Designing a minibinder against a Clostridium PTS EIIB protein

The target is a PTS EIIB type-3 domain-containing protein from Clostridium.

Target sequence: MVNILVLCAGGMTSSLFVSKIVSEANKLGYNSTMEILSNKHKEDLDDKAIRFYYGGASLNKVNIKAQEEFYKTVKFVFLAPQVKYAFNDISEALKIYDIPCKVIDSMAFGRMNGKWVIDTLVDCRILAV

Starting binder sequence: SSEMIKYEIELIEMLIDDFIEEAKELPNSEDKEEELEDLEDIFEVIVHLFKELFEAIEEFLNQ

A model of the two together, with the target as the first chain:
């Protein structure tokens, strides 16, 4: 299982954008789904599936530690442009687990370009072409 | 937060500029129906962002 987080402001633009990411991944032959980020997640053993979790940008060292086994499975964290103010704090909290963190391009988010996220994951070698 | 309000506004401004520039090209477009669909898509996102901005302002004022 490849677990990817998309931290956002909430609301309809965030869920719509993540749905565009899932659609683009599935067009390319990935088996991807989306799920709301919560404080309780079950382990998934499907090594070939991708799951995009989306939720608010309240991630910190305390709540990562509270779900440590889940966060050990996270491969990348994206921040929507509305929450880029949290980048430094969130990326520092993620460094302990070697989880890369990046702000989504504002035009990509505004135009609902989910391919930008997929291309980023390929470029960072989280996903194979 | 007040930073979220700032970045919501910046995103709205960017998309409004994008919408206006695409709307100016509509008369010269080779496929006017497709261009209108693109404009509608941009417009829908702008509407959702304004709604999100108002909610962010209310939350800031209620803290």
């Amino acid at each position: 299982m490849v677990n990817i987080l998309v931290l956002c402001a909430g609301g309809m633009t965030s869920s719509l954008f993540v749905s565009k990411i899932v659609s683009e991944a599935n067009k390319l032959g990935y088996n991807s789904t989306m799920e709301i980020l919560s404080n309780k997640h079950k382990e998934d053993l499907d090594d070939k599936a991708i799951r995009f979790y989306y939720g608010g940008a309240s991630l910190n060292k305390v709540n990562i530690k509270a779900q440590e086994e889940f966060y050990k499975t996270v491969k990348f964290v994206f921040l929507a442009p509305q929450v880029k103010y949290a980048f430094n704090d969130i990326s520092e909290a993620l460094k302990i687990y070697d989880i890369p963190c990046k702000v989504i391009d504002s035009m990509a988010f505004g135009r609902m370009n989910g391919k930008w996220v997929i291309d980023t994951l390929v470029d960072c070698r989280i996903l194979a072409v | 937060s007040s930073e979220m309000i700032k970045y919501e506004i910046e995103l709205i401004e960017m998309l409004i500029d994008d919408f206006i520039e695409e709307a100016k090209e509509l008369p010269n477009s080779e496929d006017k129906e497709e261009e209108l669909e693109d404009l509608e898509d941009i417009f829908e996102v702008i509407v959702h962002l304004f709604k999100e901005l108002f909610e962010a302002i209310e939350e800031f004022l209620n803290q």

Every structure here, and every gain, loss or tie, is computed rather than measured.

The starting binder is the first template, the design to beat. The first mutant is Glu22Ile, in the binder's first helix, where the glutamate forms a salt bridge with the target's Arg111. Predicted affinity falls sharply, and the mutant has no reliable bound structure. The lost charge pair is one possible cause, but isoleucine also puts a greasy, branched side chain at what looks like a polar edge.

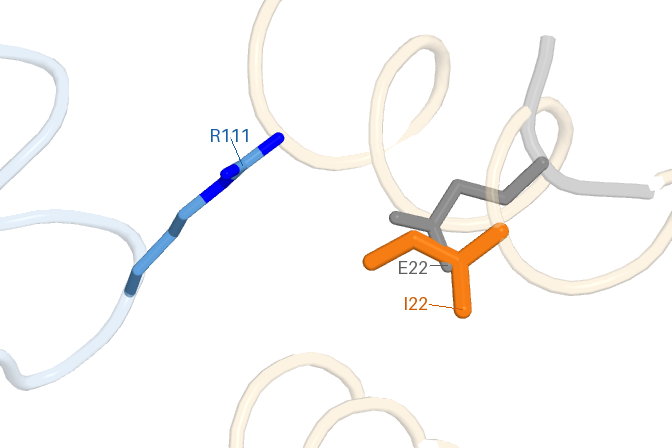
Glu22Ile beside target Arg111, with the old side chain in gray, the new one in orange and target residues in blue. The close-ups each come from a single predicted structure, whose polar contacts are dashed; the text follows the consensus of the predictions, so the two can differ.

Leu11Val shortens a first-helix side chain that nestles among the target's Gln82, Ser106 and Phe109. The replacement is expected to hurt badly, and the binder can no longer be placed with confidence. Valine is still hydrophobic, but it probably cannot reach far enough to fill this space, and it is less suited to a helix.

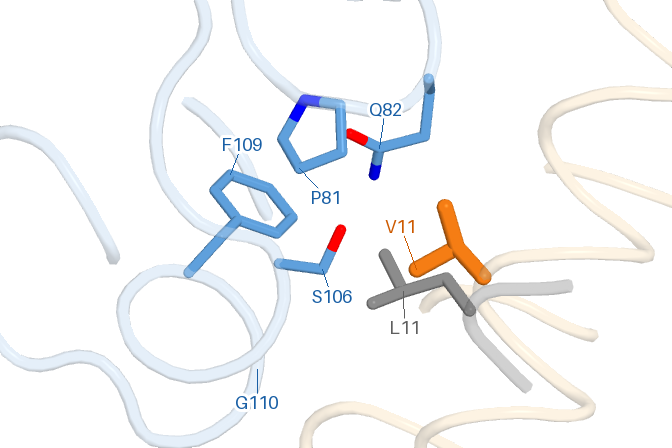
Leu11Val with target Pro81, Gln82, Ser106, Phe109 and Gly110.

Glu52Lys reverses a charge in the binder's second helix. The glutamate lies against target Thr13, hydrogen bonding to it and to the backbone of Met12 and Thr13. This is predicted to be very harmful, leaving no dependable complex. Backbone NH groups at the start of a helix often cradle an anion, and lysine cannot accept their hydrogen bonds.

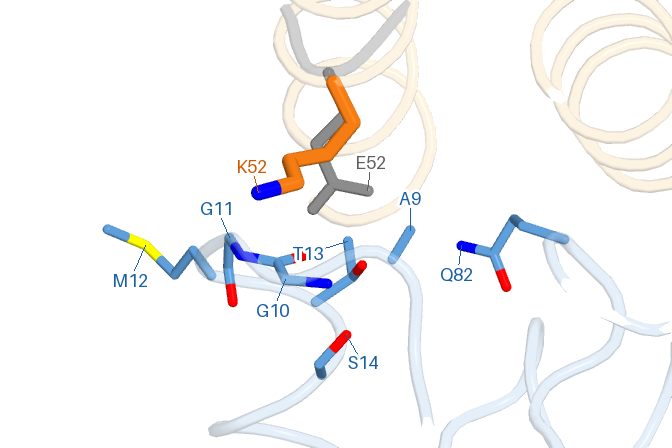
Glu52Lys, laid onto the template's pose, near target Gly11, Met12, Thr13 and Ser14.

Tyr7His exchanges a first-helix ring that rests against the target's Gln82, Lys84 and Tyr85. Predicted affinity holds about steady, and the template is kept. Histidine touches the same residues, while binder Glu10 gains a salt bridge to Lys84. A smaller ring apparently serves about as well here.

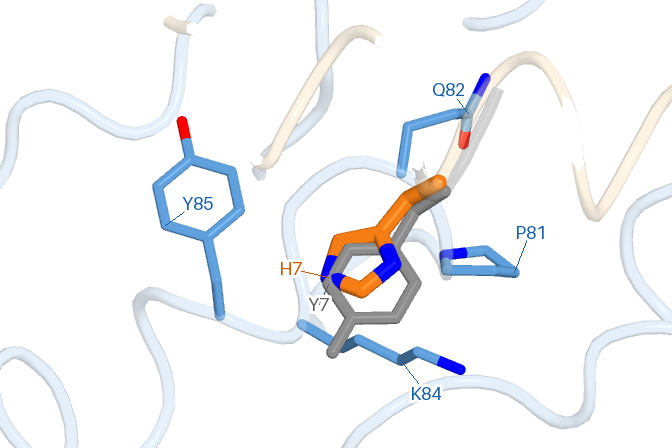
Tyr7His with target Pro81, Gln82, Lys84 and Tyr85.

Glu22His+Glu52Met replaces both the binder's salt-bridge partner for target Arg111 and its hydrogen-bond partner for Met12 and Thr13. Together they are expected to hurt greatly, and no convincing binding mode emerges. Methionine cannot reproduce the bonds of Glu52, which may be explanation enough, but the two effects cannot be separated.

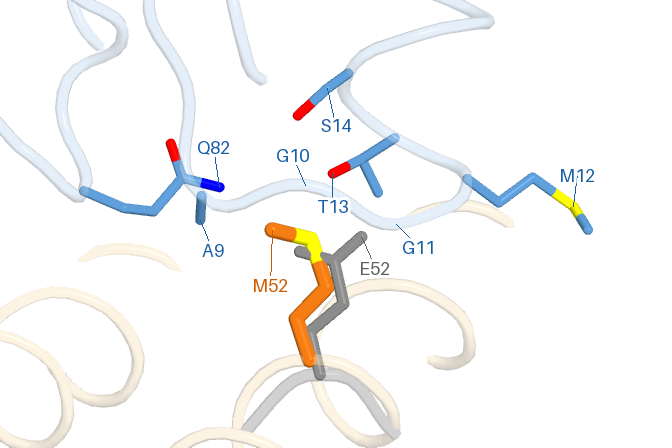
Glu52Met, laid onto the template's pose, near target Gly11, Met12, Thr13 and Ser14.

His48Met alters a second-helix residue that contacts the target's Met12. The replacement is predicted to be helpful, and this mutant becomes the template. Met48 keeps the contact with Met12 and also reaches Thr13 and Leu16. A flexible, nonpolar chain probably follows this largely hydrophobic surface better than a polar ring does.

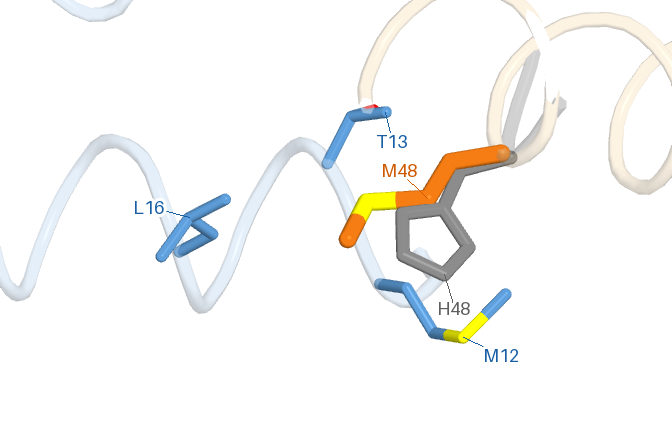
His48Met with target Met12, Thr13 and Leu16.

In Glu10Trp+Leu49Asn, the first-helix glutamate only grazes target Lys84, whereas the second-helix leucine sits against Thr13. Predicted affinity falls steeply, with no trustworthy structure to inspect. Asparagine may be too short and polar to cover Thr13, though the bulky tryptophan could also be responsible.

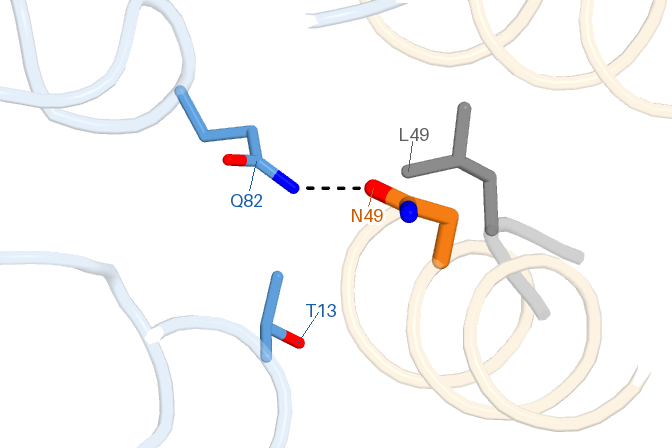
Leu49Asn with target Thr13 and Gln82.

Glu22Gln removes the charge from the binder's salt bridge with target Arg111 while keeping the side chain's shape. It is predicted to be harmless, though no improvement, so the template retains Glu22. The glutamine makes only a faint contact with Arg111. The salt bridge therefore seems dispensable, and the trouble with isoleucine more likely came from its shape or nonpolar character.

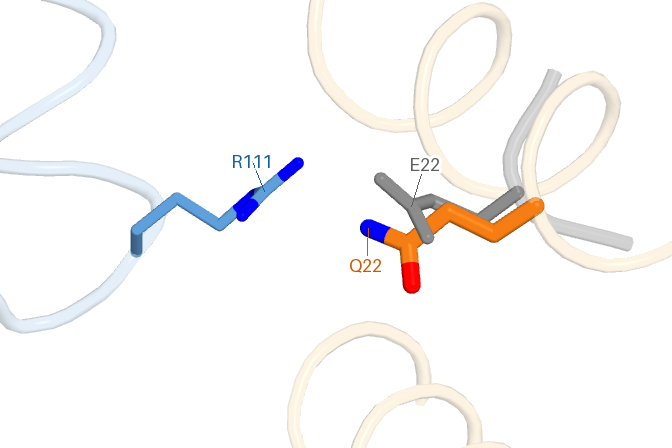
Glu22Gln beside target Arg111.

Leu15Met+Asp18Pro changes neighboring turns of the first helix. Leu15 lies over the target's Gly110, and Asp18 touches Met107 and forms a salt bridge with Arg111. The pair is expected to hurt severely, and the binder's position becomes uncertain. Proline is the natural suspect because it lacks the backbone NH that a helix needs, but the methionine is not tested alone.

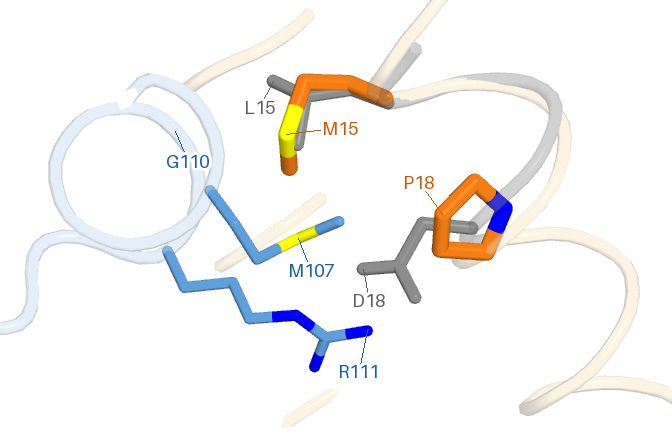
Leu15Met+Asp18Pro with target Met107, Gly110 and Arg111.

Glu3Arg+Glu52Phe replaces a glutamate near the binder's N-terminus, which leans on target Tyr85, and the one bonded to Met12 and Thr13. The prediction is a large loss of affinity, without a credible complex. Phenylalanine offers the target's backbone no comparable hydrogen-bond acceptor, a likely cause that leaves the effect of Arg3 unknown.

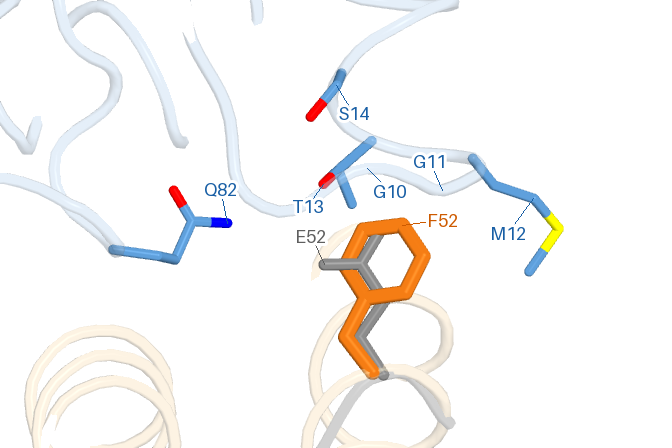
Glu52Phe, laid onto the template's pose, near target Gly11, Met12, Thr13 and Ser14.

Leu15His puts a ring in place of the leucine covering target Gly110. By itself it is predicted to be very harmful, and the modelled complex is unreliable. Glycine has no side chain, so it leaves a shallow patch that leucine can cover closely. A rigid, polar ring probably fits poorly there and may be buried without hydrogen-bond partners.

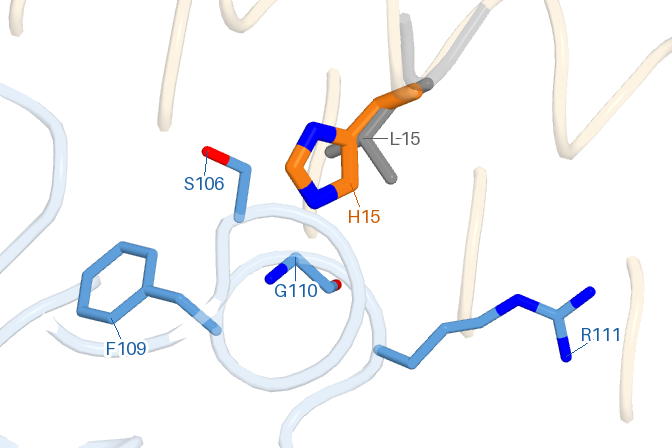
Leu15His, laid onto the template's pose, near target Ser106, Phe109, Gly110 and Arg111.

Met48Phe+Glu52Leu changes two second-helix residues, the methionine spanning target Met12, Thr13 and Leu16 and the glutamate bonded beside it. Predicted affinity falls a long way, and no bound arrangement is well supported. The missing Glu52 hydrogen bonds could again account for this, so it says little about phenylalanine at position 48.

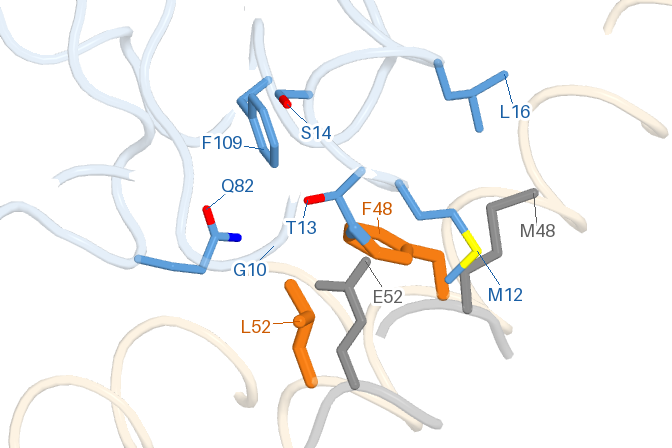
Met48Phe+Glu52Leu with target Met12, Thr13, Ser14, Leu16 and Phe109.

Asp18Tyr swaps the short acid that touches target Met107 and pairs with Arg111 for a large aromatic residue. This is expected to help, and the mutant takes over as the template. Tyr18 lies against both Met107 and Arg111 and hydrogen bonds to the arginine. Elsewhere, binder Glu22 loses its salt bridge to Arg111, while Glu8 gains a hydrogen bond to target Gln82. A broad ring with a polar tip seems to suit this site better than exposed charge pairs, which must compete with water.

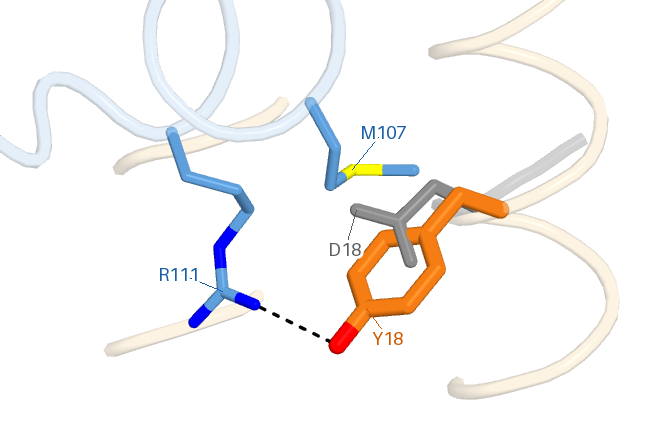
Asp18Tyr with target Met107 and Arg111.

Asp38Leu+Glu52Lys combines a second-helix replacement at a residue that just brushes target Arg111 with the charge reversal beside Thr13. It is predicted to be very harmful, with no secure placement of the binder. Glu52Lys has already done similar damage alone, and neither Leu38 nor the improved template appears to compensate.

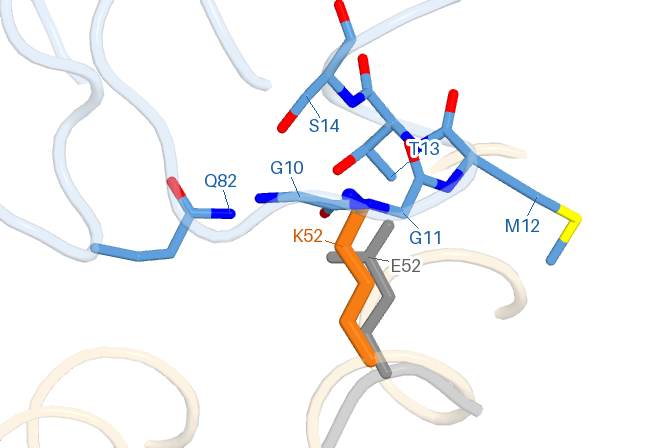
Glu52Lys, laid onto the current template's pose, near target Gly11, Met12, Thr13 and Ser14.

Met4Gln+Leu15Tyr alters the first helix where Met4 meets the target's Ala9, Gln82 and Tyr85 and where Leu15 meets Gly110. A steep fall in affinity is predicted, and the structure is too uncertain to interpret. Tyrosine may crowd Gly110, consistent with the histidine result, although a more polar residue at position 4 could also contribute.

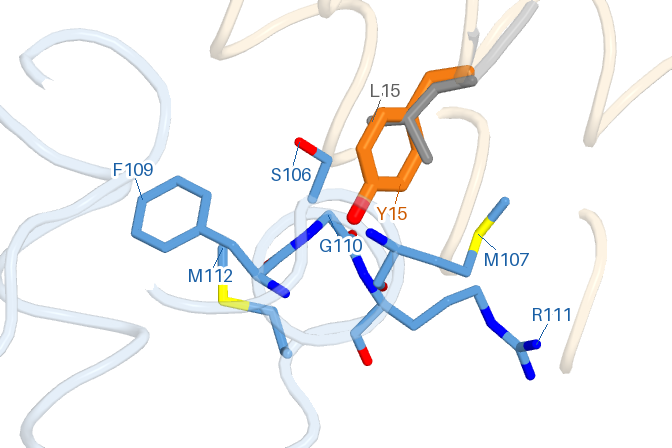
Leu15Tyr, laid onto the template's pose, near target Ser106, Met107, Phe109, Gly110 and Arg111.

Ile42Trp enlarges a second-helix residue that has only slight contact with target Arg111. The replacement is expected to hurt considerably. Trp42 does settle against Arg111, but binder Tyr18 loses both its packing and its hydrogen bond with that arginine, and binder Val45 loses contact with target Gly110. The new contact apparently comes at the cost of better ones.

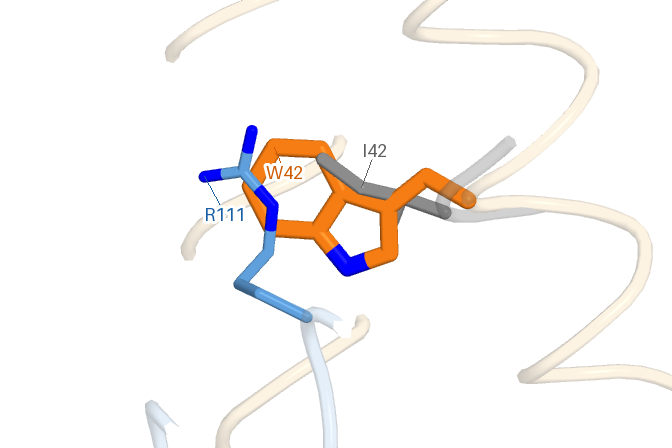
Ile42Trp beside target Arg111.

Glu8Gln+Ala56Met pairs a first-helix replacement, where Glu8 touches and hydrogen bonds to target Gln82, with one at a second-helix alanine that has no consistent target contact. Predicted affinity rises, and both replacements enter the template. Gln8 preserves the interactions with Gln82, and Met56 lightly touches target Ala9. Binder Ser1 gains a hydrogen bond to Tyr85 and Glu52 gains contact with Gly11, while Met48 slips away from Leu16. The binder may sit a little better overall, but neither replacement can be credited separately.

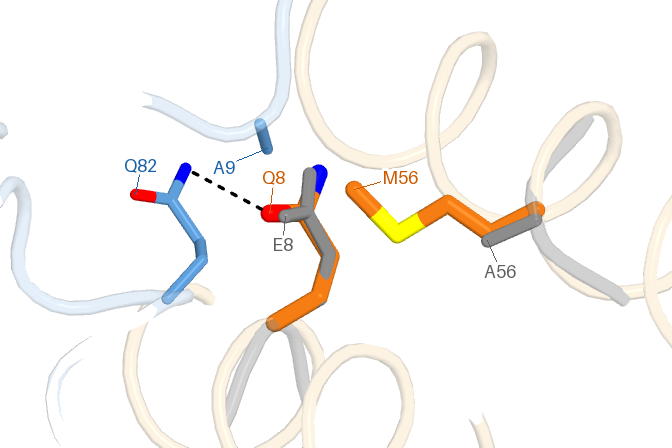
Glu8Gln+Ala56Met with target Ala9 and Gln82.

Gln8Tyr places a ring where the glutamine touches and hydrogen bonds to target Gln82. This is predicted to be harmful, though less drastically than the earlier losses, and Gln8 stays. Tyr8 contacts Ala9 and Gln82 but makes no hydrogen bond to them. Binder Met48 regains Leu16, while Ser1 loses its bond to Tyr85. The added bulk probably does not repay the lost polar contacts.

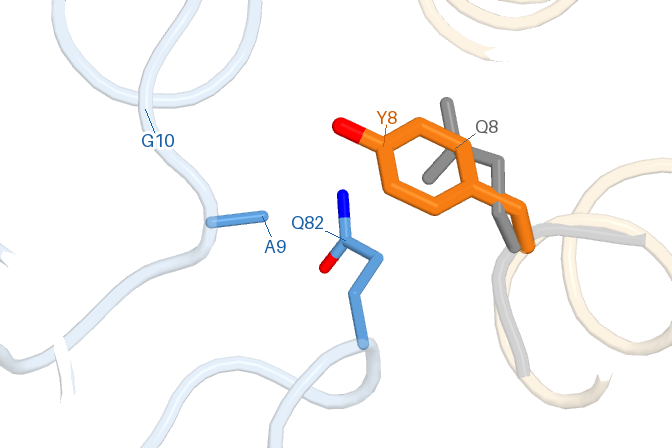
Gln8Tyr with target Ala9, Gly10 and Gln82.

Tyr7Met+Leu49Glu removes the ring against target Gln82, Lys84 and Tyr85 and puts a charge in place of the leucine against Thr13. Predicted affinity falls heavily, and no reliable complex remains. Burying an acid close to binder Glu52 could be costly, and so could losing the ring, which the histidine mutant had preserved.

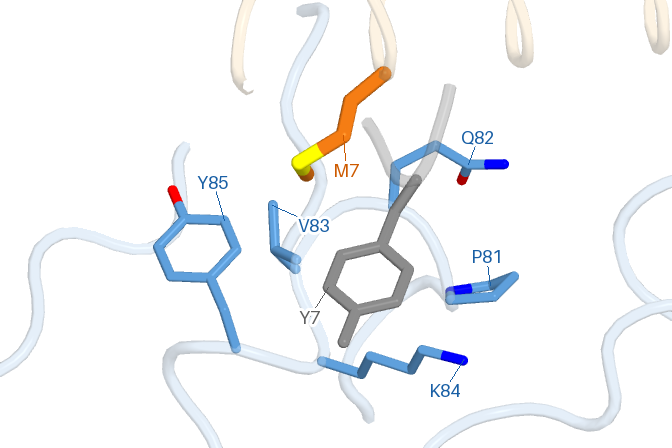
Tyr7Met with target Pro81, Gln82, Val83, Lys84 and Tyr85.

The best design overall carries Glu8Gln+Asp18Tyr+His48Met+Ala56Met. It is predicted to bind far better than the starting binder, and its interface is modelled with confidence.

Final binder sequence: SSEMIKYQIELIEMLIDYFIEEAKELPNSEDKEEELEDLEDIFEVIVMLFKELFEMIEEFLNQ

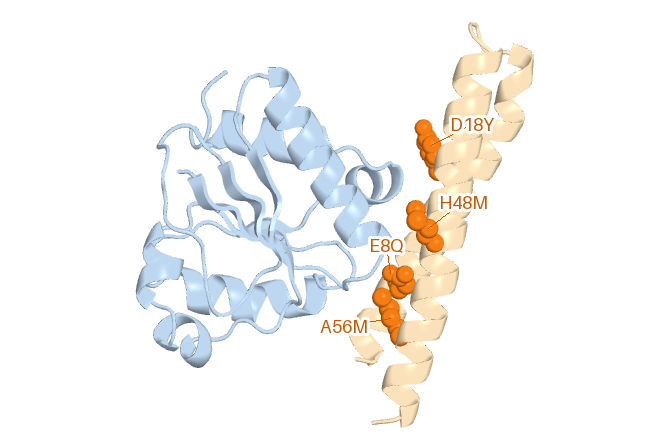
The final complex, with the target in pale blue, the binder in pale orange and the side chains that differ from the start as orange spheres.

The predictions favor a binder with glutamate at position 52, hydrogen bonded to the target's Met12 and Thr13; every mutant lacking it fares much worse. They favor leucine at 11, among target Gln82, Ser106 and Phe109, and at 15, over Gly110. Position 18 does best with tyrosine against target Met107 and Arg111, and position 48 with methionine against Met12 and Thr13. Position 7 accepts tyrosine or histidine beside target Lys84 and Tyr85, while position 8 prefers a side chain that hydrogen bonds to Gln82. Binder Met4 and Leu49 seem worth keeping and Met56 may contribute, though that evidence comes only from paired replacements.

The predictions argue against shortening binder Leu11, putting a ring at 15, or adding bulk at 42 that disrupts Tyr18, and proline within the first helix is probably best avoided. Position 22 can lose its charge but seems to need a polar side chain. Around the target's Arg111, close packing with a hydrogen bond is favored over salt bridges.